Nanobody variants against a halobacterial BsuPI domain protein

The target was the intracellular proteinase inhibitor BsuPI domain-containing protein from Halobacteria.

Target sequence: MSLEGTLDATSADGTVQFTLSVENTGDDPVTAQFSNGCRADVAVVDDGTEIWRYTDGRMFTQVLGSEEFDPGETRTFDVEWDDPTPGSYTAVGELTAANCSCEAETTLSI

Starting nanobody, numbered sequentially rather than by an antibody scheme: QVQLQESGGGLVQPGGSLRLSCAASGYTDDSYSMNWVRQAPGEGREWVSGISVKYGIRYYADSVKGRFTIARDNVKNTLYLLMDSLKSDDTAVYYCARYRGMRYREGEFDYWGQGTQVTVSS

In silico complex, binder last:
């Protein structure tokens, strides 16, 4: 089981758009299982301290789901940070699956 | 096989300080967090603090913010909890626990230590 991630951040118009790309680099299909409608989460970190997280204070549908990744398949998941505080940060994105892990980081300045 | 062993607990007066340690052994990737979880007598388990191994991001329960500091020594593979300004309701068995994910919110820890007793008594 081999999910690999890449995180991209683009700022425009008072928001930051994060895109988590998740690729199955293995030879077998991977089924990611989810406890709710959330598929990805992003944390913004300043000097080791999380200052913002996408899922904090958000509500998601409480419906179990899955996403299947065929070998070589890439899927993308988008997350938005509204009204970001100016500064230099690390962002860490993660797939919110219960049965597997995929995470990636990027740096950004606002 | 991951193994976790806590140490550093003891008896301390209110306002005092202790430093807990958790030695980890066994190979694992770094896509997890290490956490302190405590259980007071007759109570359920309460998550106290966590640190993501790969990114070093630190998290605290509201009940301990400003008083407790979590740290990890990557060379020794040892987790620490520095506890200052201890109160009687901090009395508990403190466990080191591993969580698959950066920040604990819910679900099960996949490895636990044996626990170390902290008693804050006036």
């Amino acid at each position: 089981m081999s999910l690999e991630g890449t995180l991209d951040a683009t700022s425009a118009d008072g928001t930051v758009q994060f895109t988590l790309s998740v690729e199955n680099t293995g030879d077998d299909p991977v089924t990611a299982q989810f406890s709710n409608g959330c598929r990805a989460d992003v944390a913004v970190v300043d000097d080791g301290t999380e200052i913002w997280r996408y899922t904090d204070g958000r509500m998601f549908t409480q419906v179990l789901g899955s996403e299947e990744f065929d070998p070589g398949e890439t899927r993308t998941f988008d997350v938005e940070w509204d009204d970001p505080t100016p500064g230099s940060y690390t962002a860490v994105g993660e797939l919110t699956a219960a049965n597997c892990s995929c995470e990636a980081e990027t740096t950004l300045s606002i | 096989q991951v193994q976790l062993q806590e140490s550093g607990g003891g008896l301390v007066q209110p306002g005092g300080s202790l430093r807990l340690s958790c030695a980890a052994s066994g190979y694992t990737d770094d896509s997890y967090s290490m956490n302190w979880v405590r259980q007071a007598p007759g109570e359920g388990r309460e998550w106290v603090s966590g640190i993501s191994v790969k990114y070093g991001i630190r998290y605290y329960a509201d009940s301990v913010k400003g008083r407790f500091t979590i740290a990890r020594d990557n060379v020794k593979n040892t987790l620490y909890l520095l506890m200052d300004s201890l109160k009687s309701d901090d009395t508990a068995v403190y466990y080191c626990a591993r969580y698959r994910g950066m920040r604990y919110r819910e679900g099960e820890f996949d490895y636990w230590g044996q626990g170390t007793q902290v008693t804050v008594s006036s």

Nothing was measured in a lab, and every structure and effect described here is a computational prediction.

Step 1 combined Y55K and I57V in the binder's CDR2 with R100K and G101M in CDR3. Y55 had rested against target V92, E103 and E105, and I57 against V45, while R100 and G101 only grazed target S101 and E94, respectively. Together the swaps were expected to reduce affinity. No reliable binding pose emerged, so contacts could not explain the loss, and the starting design remained the current lead.

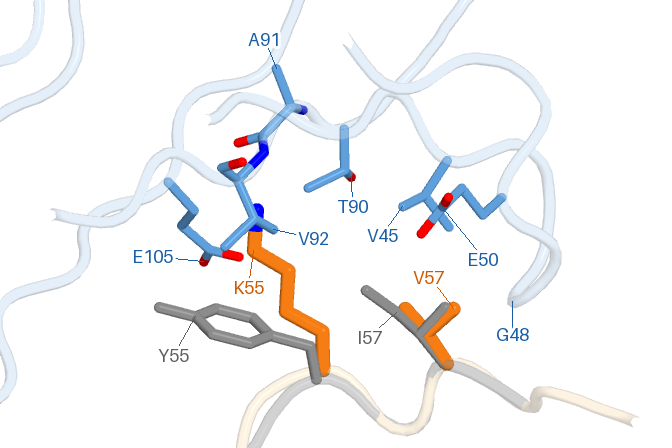
Y55K and I57V overlaid on the earlier pose near target V45, V92 and E105, with old side chains gray, new ones orange and target residues blue. The close-ups each come from a single predicted structure, whose polar contacts are dashed; the text goes by what most predictions agree on, which may be fewer bonds.

Step 2 made Y55W alone, replacing the tyrosine that lay across target strand residues V92, E103 and E105. This swap was expected to enhance affinity and was carried forward. W55 kept the packing against V92, and binder R100 gained a hydrogen bond to target S101. The broader ring may have covered the nonpolar valine better, though the distant bond could also have contributed.

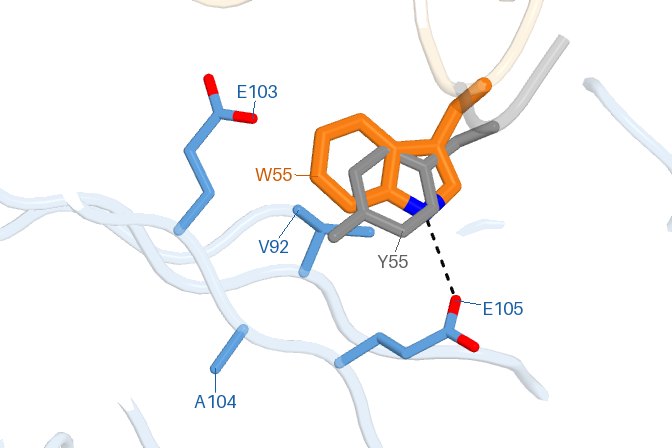
Y55W beside target V92, E103, A104 and E105.

Step 3 tried S31I in CDR1, where serine had lightly brushed target S101 and E103. The prediction was for reduced affinity, and the variant could not be placed with confidence. A branched, wholly nonpolar side chain may have been a poor partner for this polar patch.

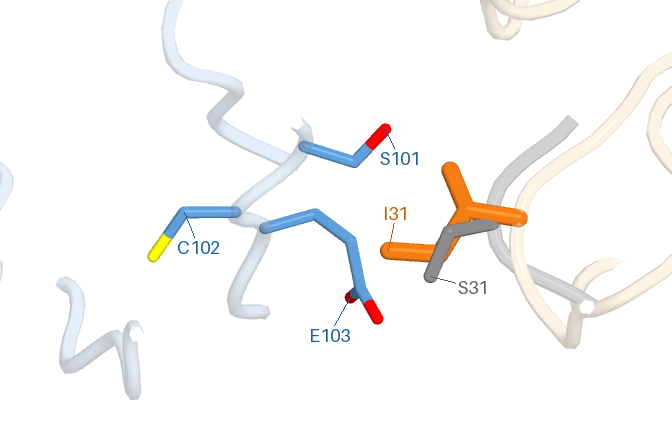
S31I near target S101, C102 and E103.

Step 4 grouped W55Y with the CDR3 swaps R100I, G101R and E106G. W55 had covered target V92, and R100 had lain along N99 and C100 while hydrogen bonding to S101 and the A98 backbone. Binder G101 had skimmed target E94, and E106 had hydrogen bonded to target N36. Affinity was expected to fall. The pose was uncertain, and although losing the polar bonds was a plausible cause, no single swap could be blamed.

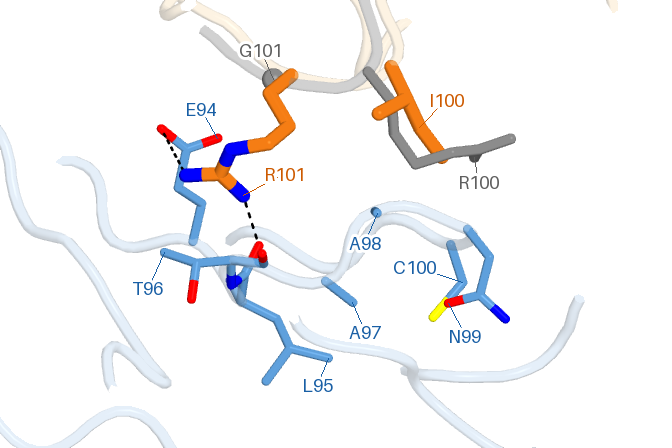
R100I and G101R with the target stretch from E94 to C100.

Step 5 brought together W55Y, M102F, R105K and E106G. Binder W55 and M102 had both leaned on target V92, with M102 also making a backbone hydrogen bond to E94. R105 had only just reached target T55, and E106 had bonded to N36. This set was expected to reduce affinity sharply. With no dependable pose, the effect of a rigid ring at 102 could not be separated from the other changes.

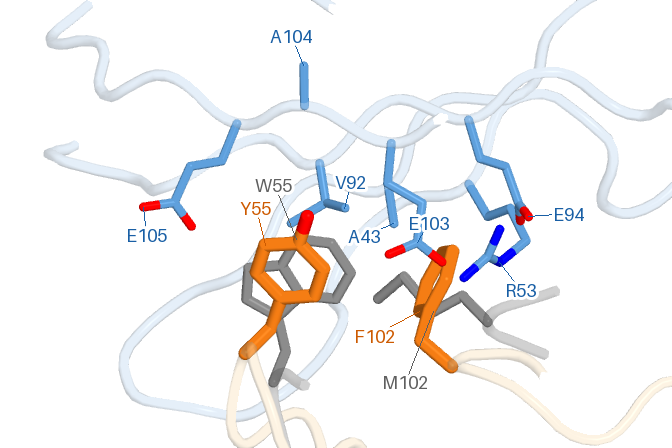
M102F and W55Y among target A43, R53, V92, E94 and E105.

Step 6 made G101M alone, at the CDR3 glycine that had scarcely met target E94. A large reduction in affinity was predicted, and no convincing complex formed in the model. Glycine's value probably lay in its small size or its freedom to adopt backbone shapes that other residues resist.

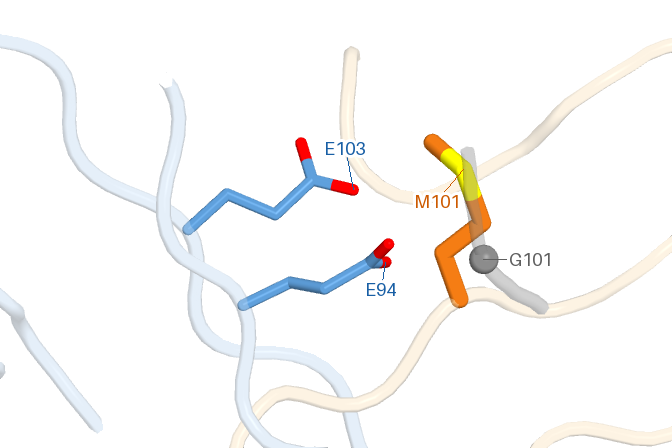
G101M overlaid on the earlier pose near target E94 and E103.

Step 7 tested R100K alone. The binder's arginine had run alongside target N99 and C100, hydrogen bonding to S101 and the backbone of A98. The swap was expected to reduce affinity, and it left the pose unresolved. Since lysine preserved the charge, this lead probably depended on arginine's reach or its flat, hydrogen-bonding guanidinium group.

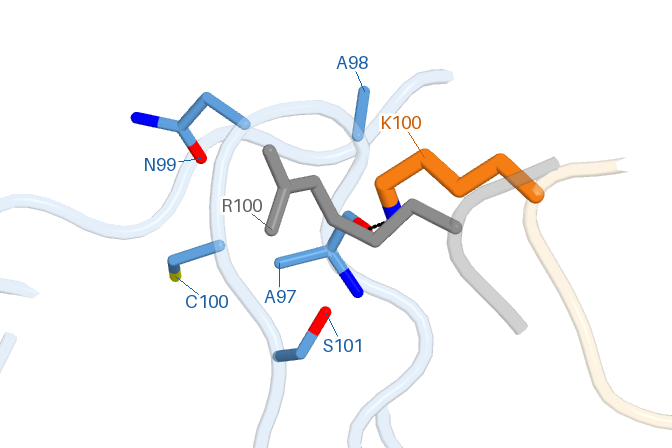
R100K beside target A98, N99, C100 and S101.

Step 8 introduced S31Y at the CDR1 serine on the fringe of target S101 and E103. Tyrosine was expected to enhance affinity, and it joined W55 in the current lead. Y31 lay against target E94 and E103 and hydrogen bonded to E94. Binder I57 gained contact with target G48, while R100 let go of A98, N99 and C100. Unlike isoleucine, tyrosine offered a polar tip along with its packing surface, which likely suited these glutamates.

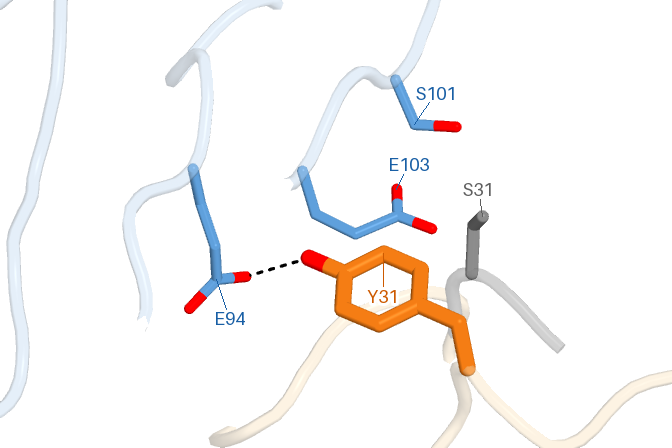
S31Y with target E94, S101 and E103.

Step 9 combined Y31K, W55Y, M102Q and R103L. Binder Y31 had engaged target E94 and E103, W55 had touched V92 and bonded to E105, and M102 had contacted A43, V92 and E94. Binder R103 had formed salt bridges with target E50 and D56 but pressed against the similarly charged R53. The combination was expected to enhance affinity, and all four swaps entered the current lead.

The pose shifted. Binder K31 and K54 formed salt bridges with target E103, and Y55 again spanned V92, E103 and E105. Q102 met target E103, L103 settled against A43, R53 and E94, and both made backbone hydrogen bonds to E94. Binder I57 traded target G48 for E50, while Y59 and R100 lost their hydrogen bonds to target E50 and S101. Relieving repulsion at R53 and pairing charges at E103 were plausible benefits, but neither was isolated.

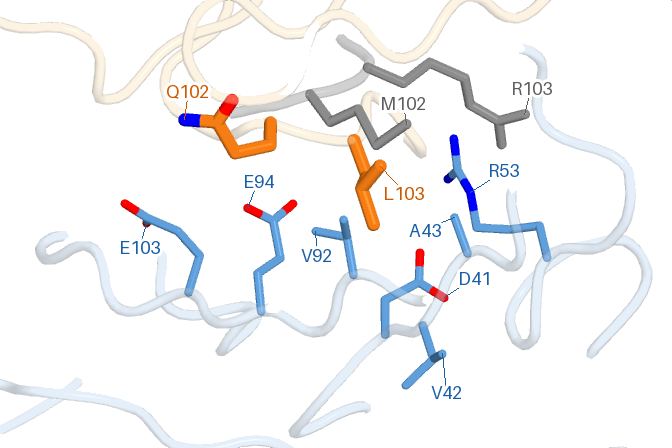
R103L and M102Q among target A43, R53, V92, E94 and E103.

Step 10 made Y55H, changing the CDR2 ring that spanned target V92, E103 and E105. Affinity was expected to drop steeply. Histidine still touched V92 and E105 and hydrogen bonded to both glutamates, but binder K31 lost its salt bridge to E103. The new bonds apparently could not make up for that loss and a smaller, more polar ring.

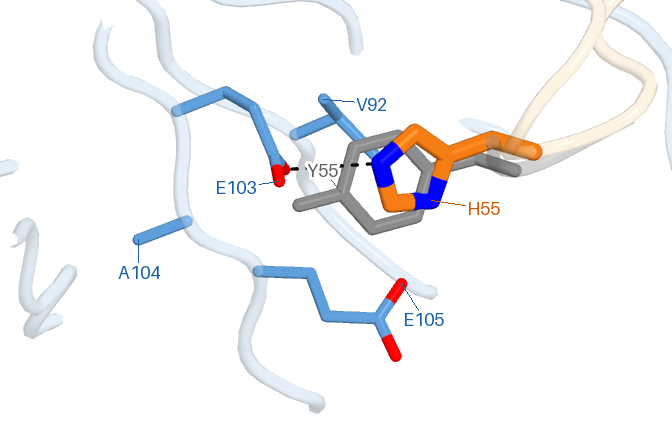
Y55H next to target V92, E103, A104 and E105.

Step 11 applied R100K to a lead whose arginine now made only glancing contact with target N99, C100 and S101. The swap was expected to leave affinity about the same and was not kept. K100 grazed target A98, and binder L103 added contact with D41. The contrast with step 7 suggested that arginine mattered here only while it was closely engaged with the target.

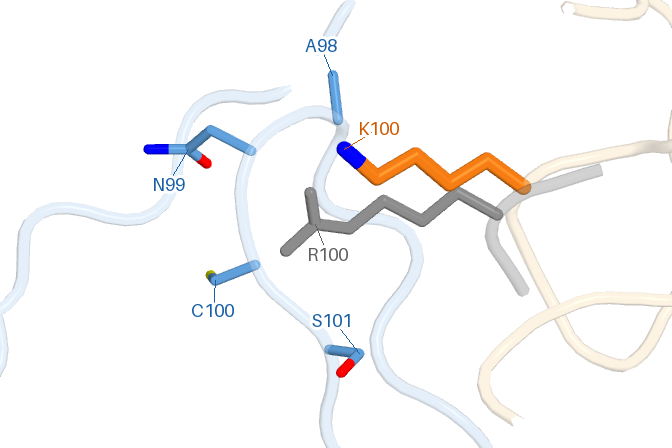
R100K near target A98, N99, C100 and S101.

Step 12 joined K31L, Y59W, G101N and L103K. Binder K31 had paired with target E103, Y59 had rested on E50, G101 had brushed E94, and L103 had sat against A43, R53 and E94. These swaps were expected to reduce affinity greatly, and no trustworthy pose was found. Possible causes included removing a salt bridge, replacing the glycine and returning a positive charge to the neighborhood of target R53.

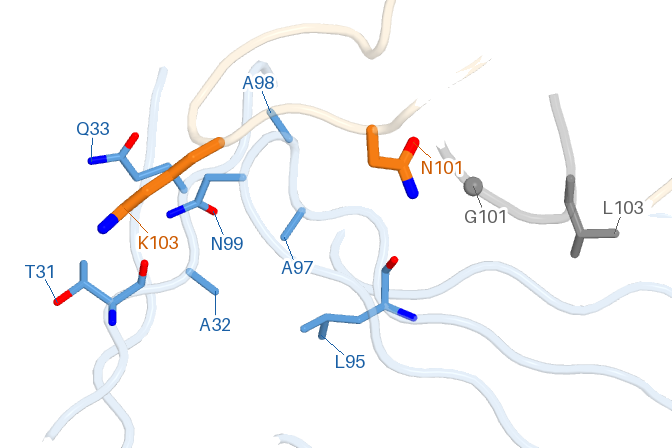
L103K and G101N overlaid on the earlier pose, with target T31, Q33, L95, A97 and N99.

Step 13 tried Y55R at the tyrosine lying over target V92, E103 and E105. The predicted result was a large reduction in affinity. Arginine touched V92 and formed salt bridges with both glutamates, but binder K31 lost its bridge to E103 and K54 lost its packing there. R55 may have competed with those lysines, while also covering the valine less well than a large aromatic ring.

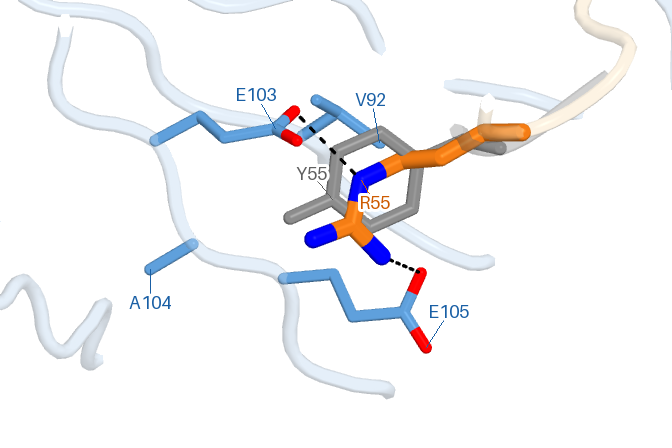
Y55R alongside target V92, E103, A104 and E105.

Step 14 comprised R58K, L103I, Y104F and E106G. In CDR2, R58 had paired backbone to backbone with target G48 and E50 and hydrogen bonded to T49 and the D47 backbone. In CDR3, L103 had contacted target A43, R53 and E94, Y104 had made a backbone hydrogen bond to R53, and E106 had bonded to N36. Much lower affinity was expected, and the pose was indeterminate. Three swaps were conservative, but they could still have altered the fit, and their effects could not be separated from that of E106G.

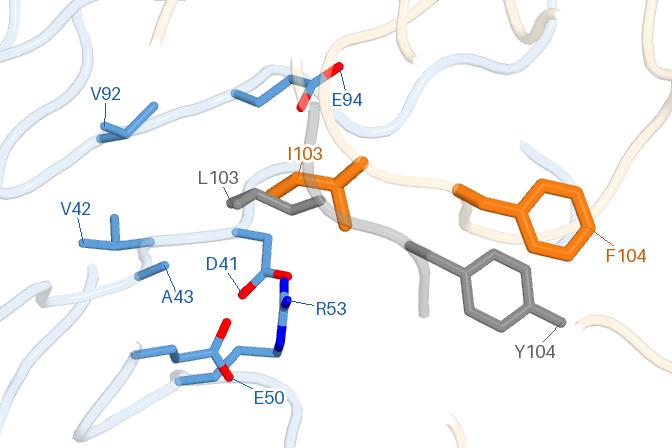
L103I and Y104F among target D41, A43, E50, R53 and E94.

Step 15 used R58K, L103I and E106G again, now with Y55F. The original residues had engaged, in that order, target D47 to E50, the patch around A43, N36, and the surface around V92. This group was expected to reduce affinity severely, and it gave no reliable pose. The swaps shared with step 14 were natural suspects, although removing the hydroxyl at 55 may also have mattered.

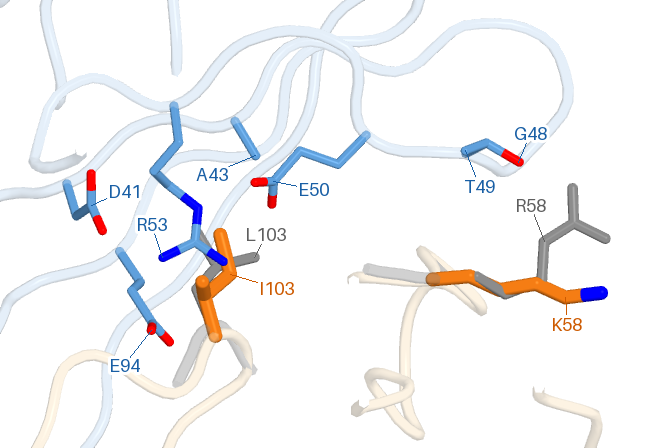
L103I and R58K overlaid on the earlier pose near target A43, G48, T49, E50, R53 and E94.

Step 16 made R105G in CDR3, where arginine had formed a salt bridge with target E94 and leaned on T96. Removing that side chain was expected to reduce affinity markedly. The variant had no well-defined placement, plausibly because it lost a charged anchor and gained loop flexibility at once.

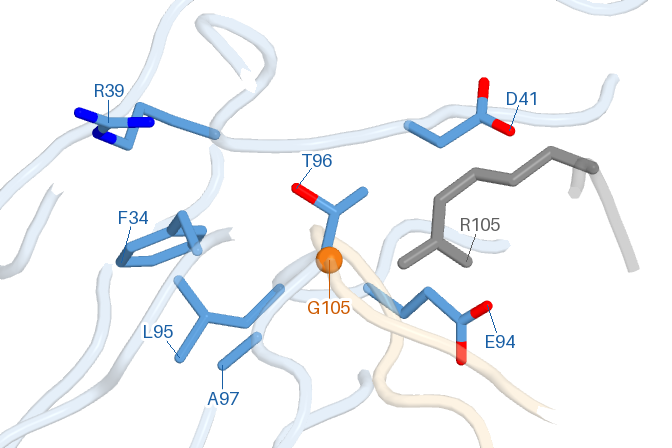
R105G overlaid on the earlier pose near target D41, E94 and T96.

Step 17 made Y59S in CDR2, where tyrosine had rested on target E50 without a hydrogen bond since the pose shifted. Serine was expected to enhance affinity and was kept. S59 both touched and hydrogen bonded to E50, while binder framework residue Y60 gained packing against target T49, and Q102 against E94. The shorter side chain probably put its hydroxyl at a more suitable distance and let the surfaces settle closer.

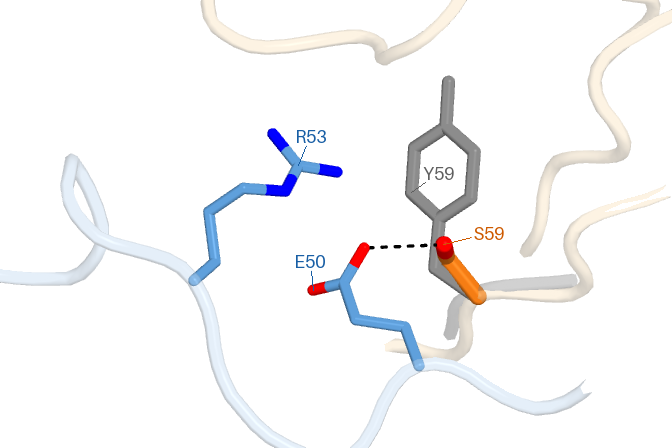
Y59S beside target E50 and R53.

That variant ranked highest overall, with a confidently modelled interface and predicted affinity far above that of the start. It differed from the starting nanobody by S31K, Y59S, M102Q and R103L.

Final sequence: QVQLQESGGGLVQPGGSLRLSCAASGYTDDKYSMNWVRQAPGEGREWVSGISVKYGIRSYADSVKGRFTIARDNVKNTLYLLMDSLKSDDTAVYYCARYRGQLYREGEFDYWGQGTQVTVSS

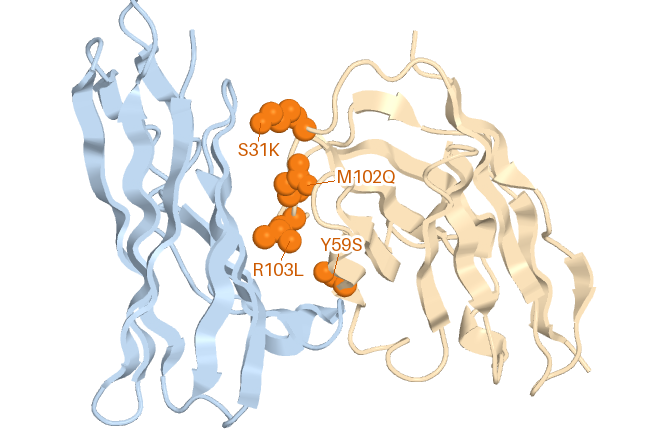
The whole final complex, with the target pale blue, the binder pale orange and side chains that differ from the start as orange spheres.

The predictions favored a binder that met this acidic surface with well-placed positive charges while covering its nonpolar residues. Binder K31 and K54 paired with target E103, and R105 with E94. In CDR2, position 55 did best with a large aromatic ring over target V92: tryptophan beat tyrosine in the only direct comparison, but was not retried after the pose shifted. Binder I57 covered target V45, E50 and V92, R58 bonded along D47 to E50, and a small hydroxyl side chain at 59 suited E50. In CDR3, the favored arrangement had glycine at 101, glutamine at 102 and an uncharged leucine at 103 beside target R53, with backbone hydrogen bonds from 102 and 103 to target E94 and from 104 to R53.

The predictions argued against histidine or arginine at binder position 55, isoleucine at 31, bulk at 101 and removal of the R105 side chain. Lysine at 100 was tolerated only once the arginine had largely disengaged. Keeping binder E106 for target N36 and avoiding positive charge at binder position 103 also looked prudent, though that evidence came only from grouped swaps.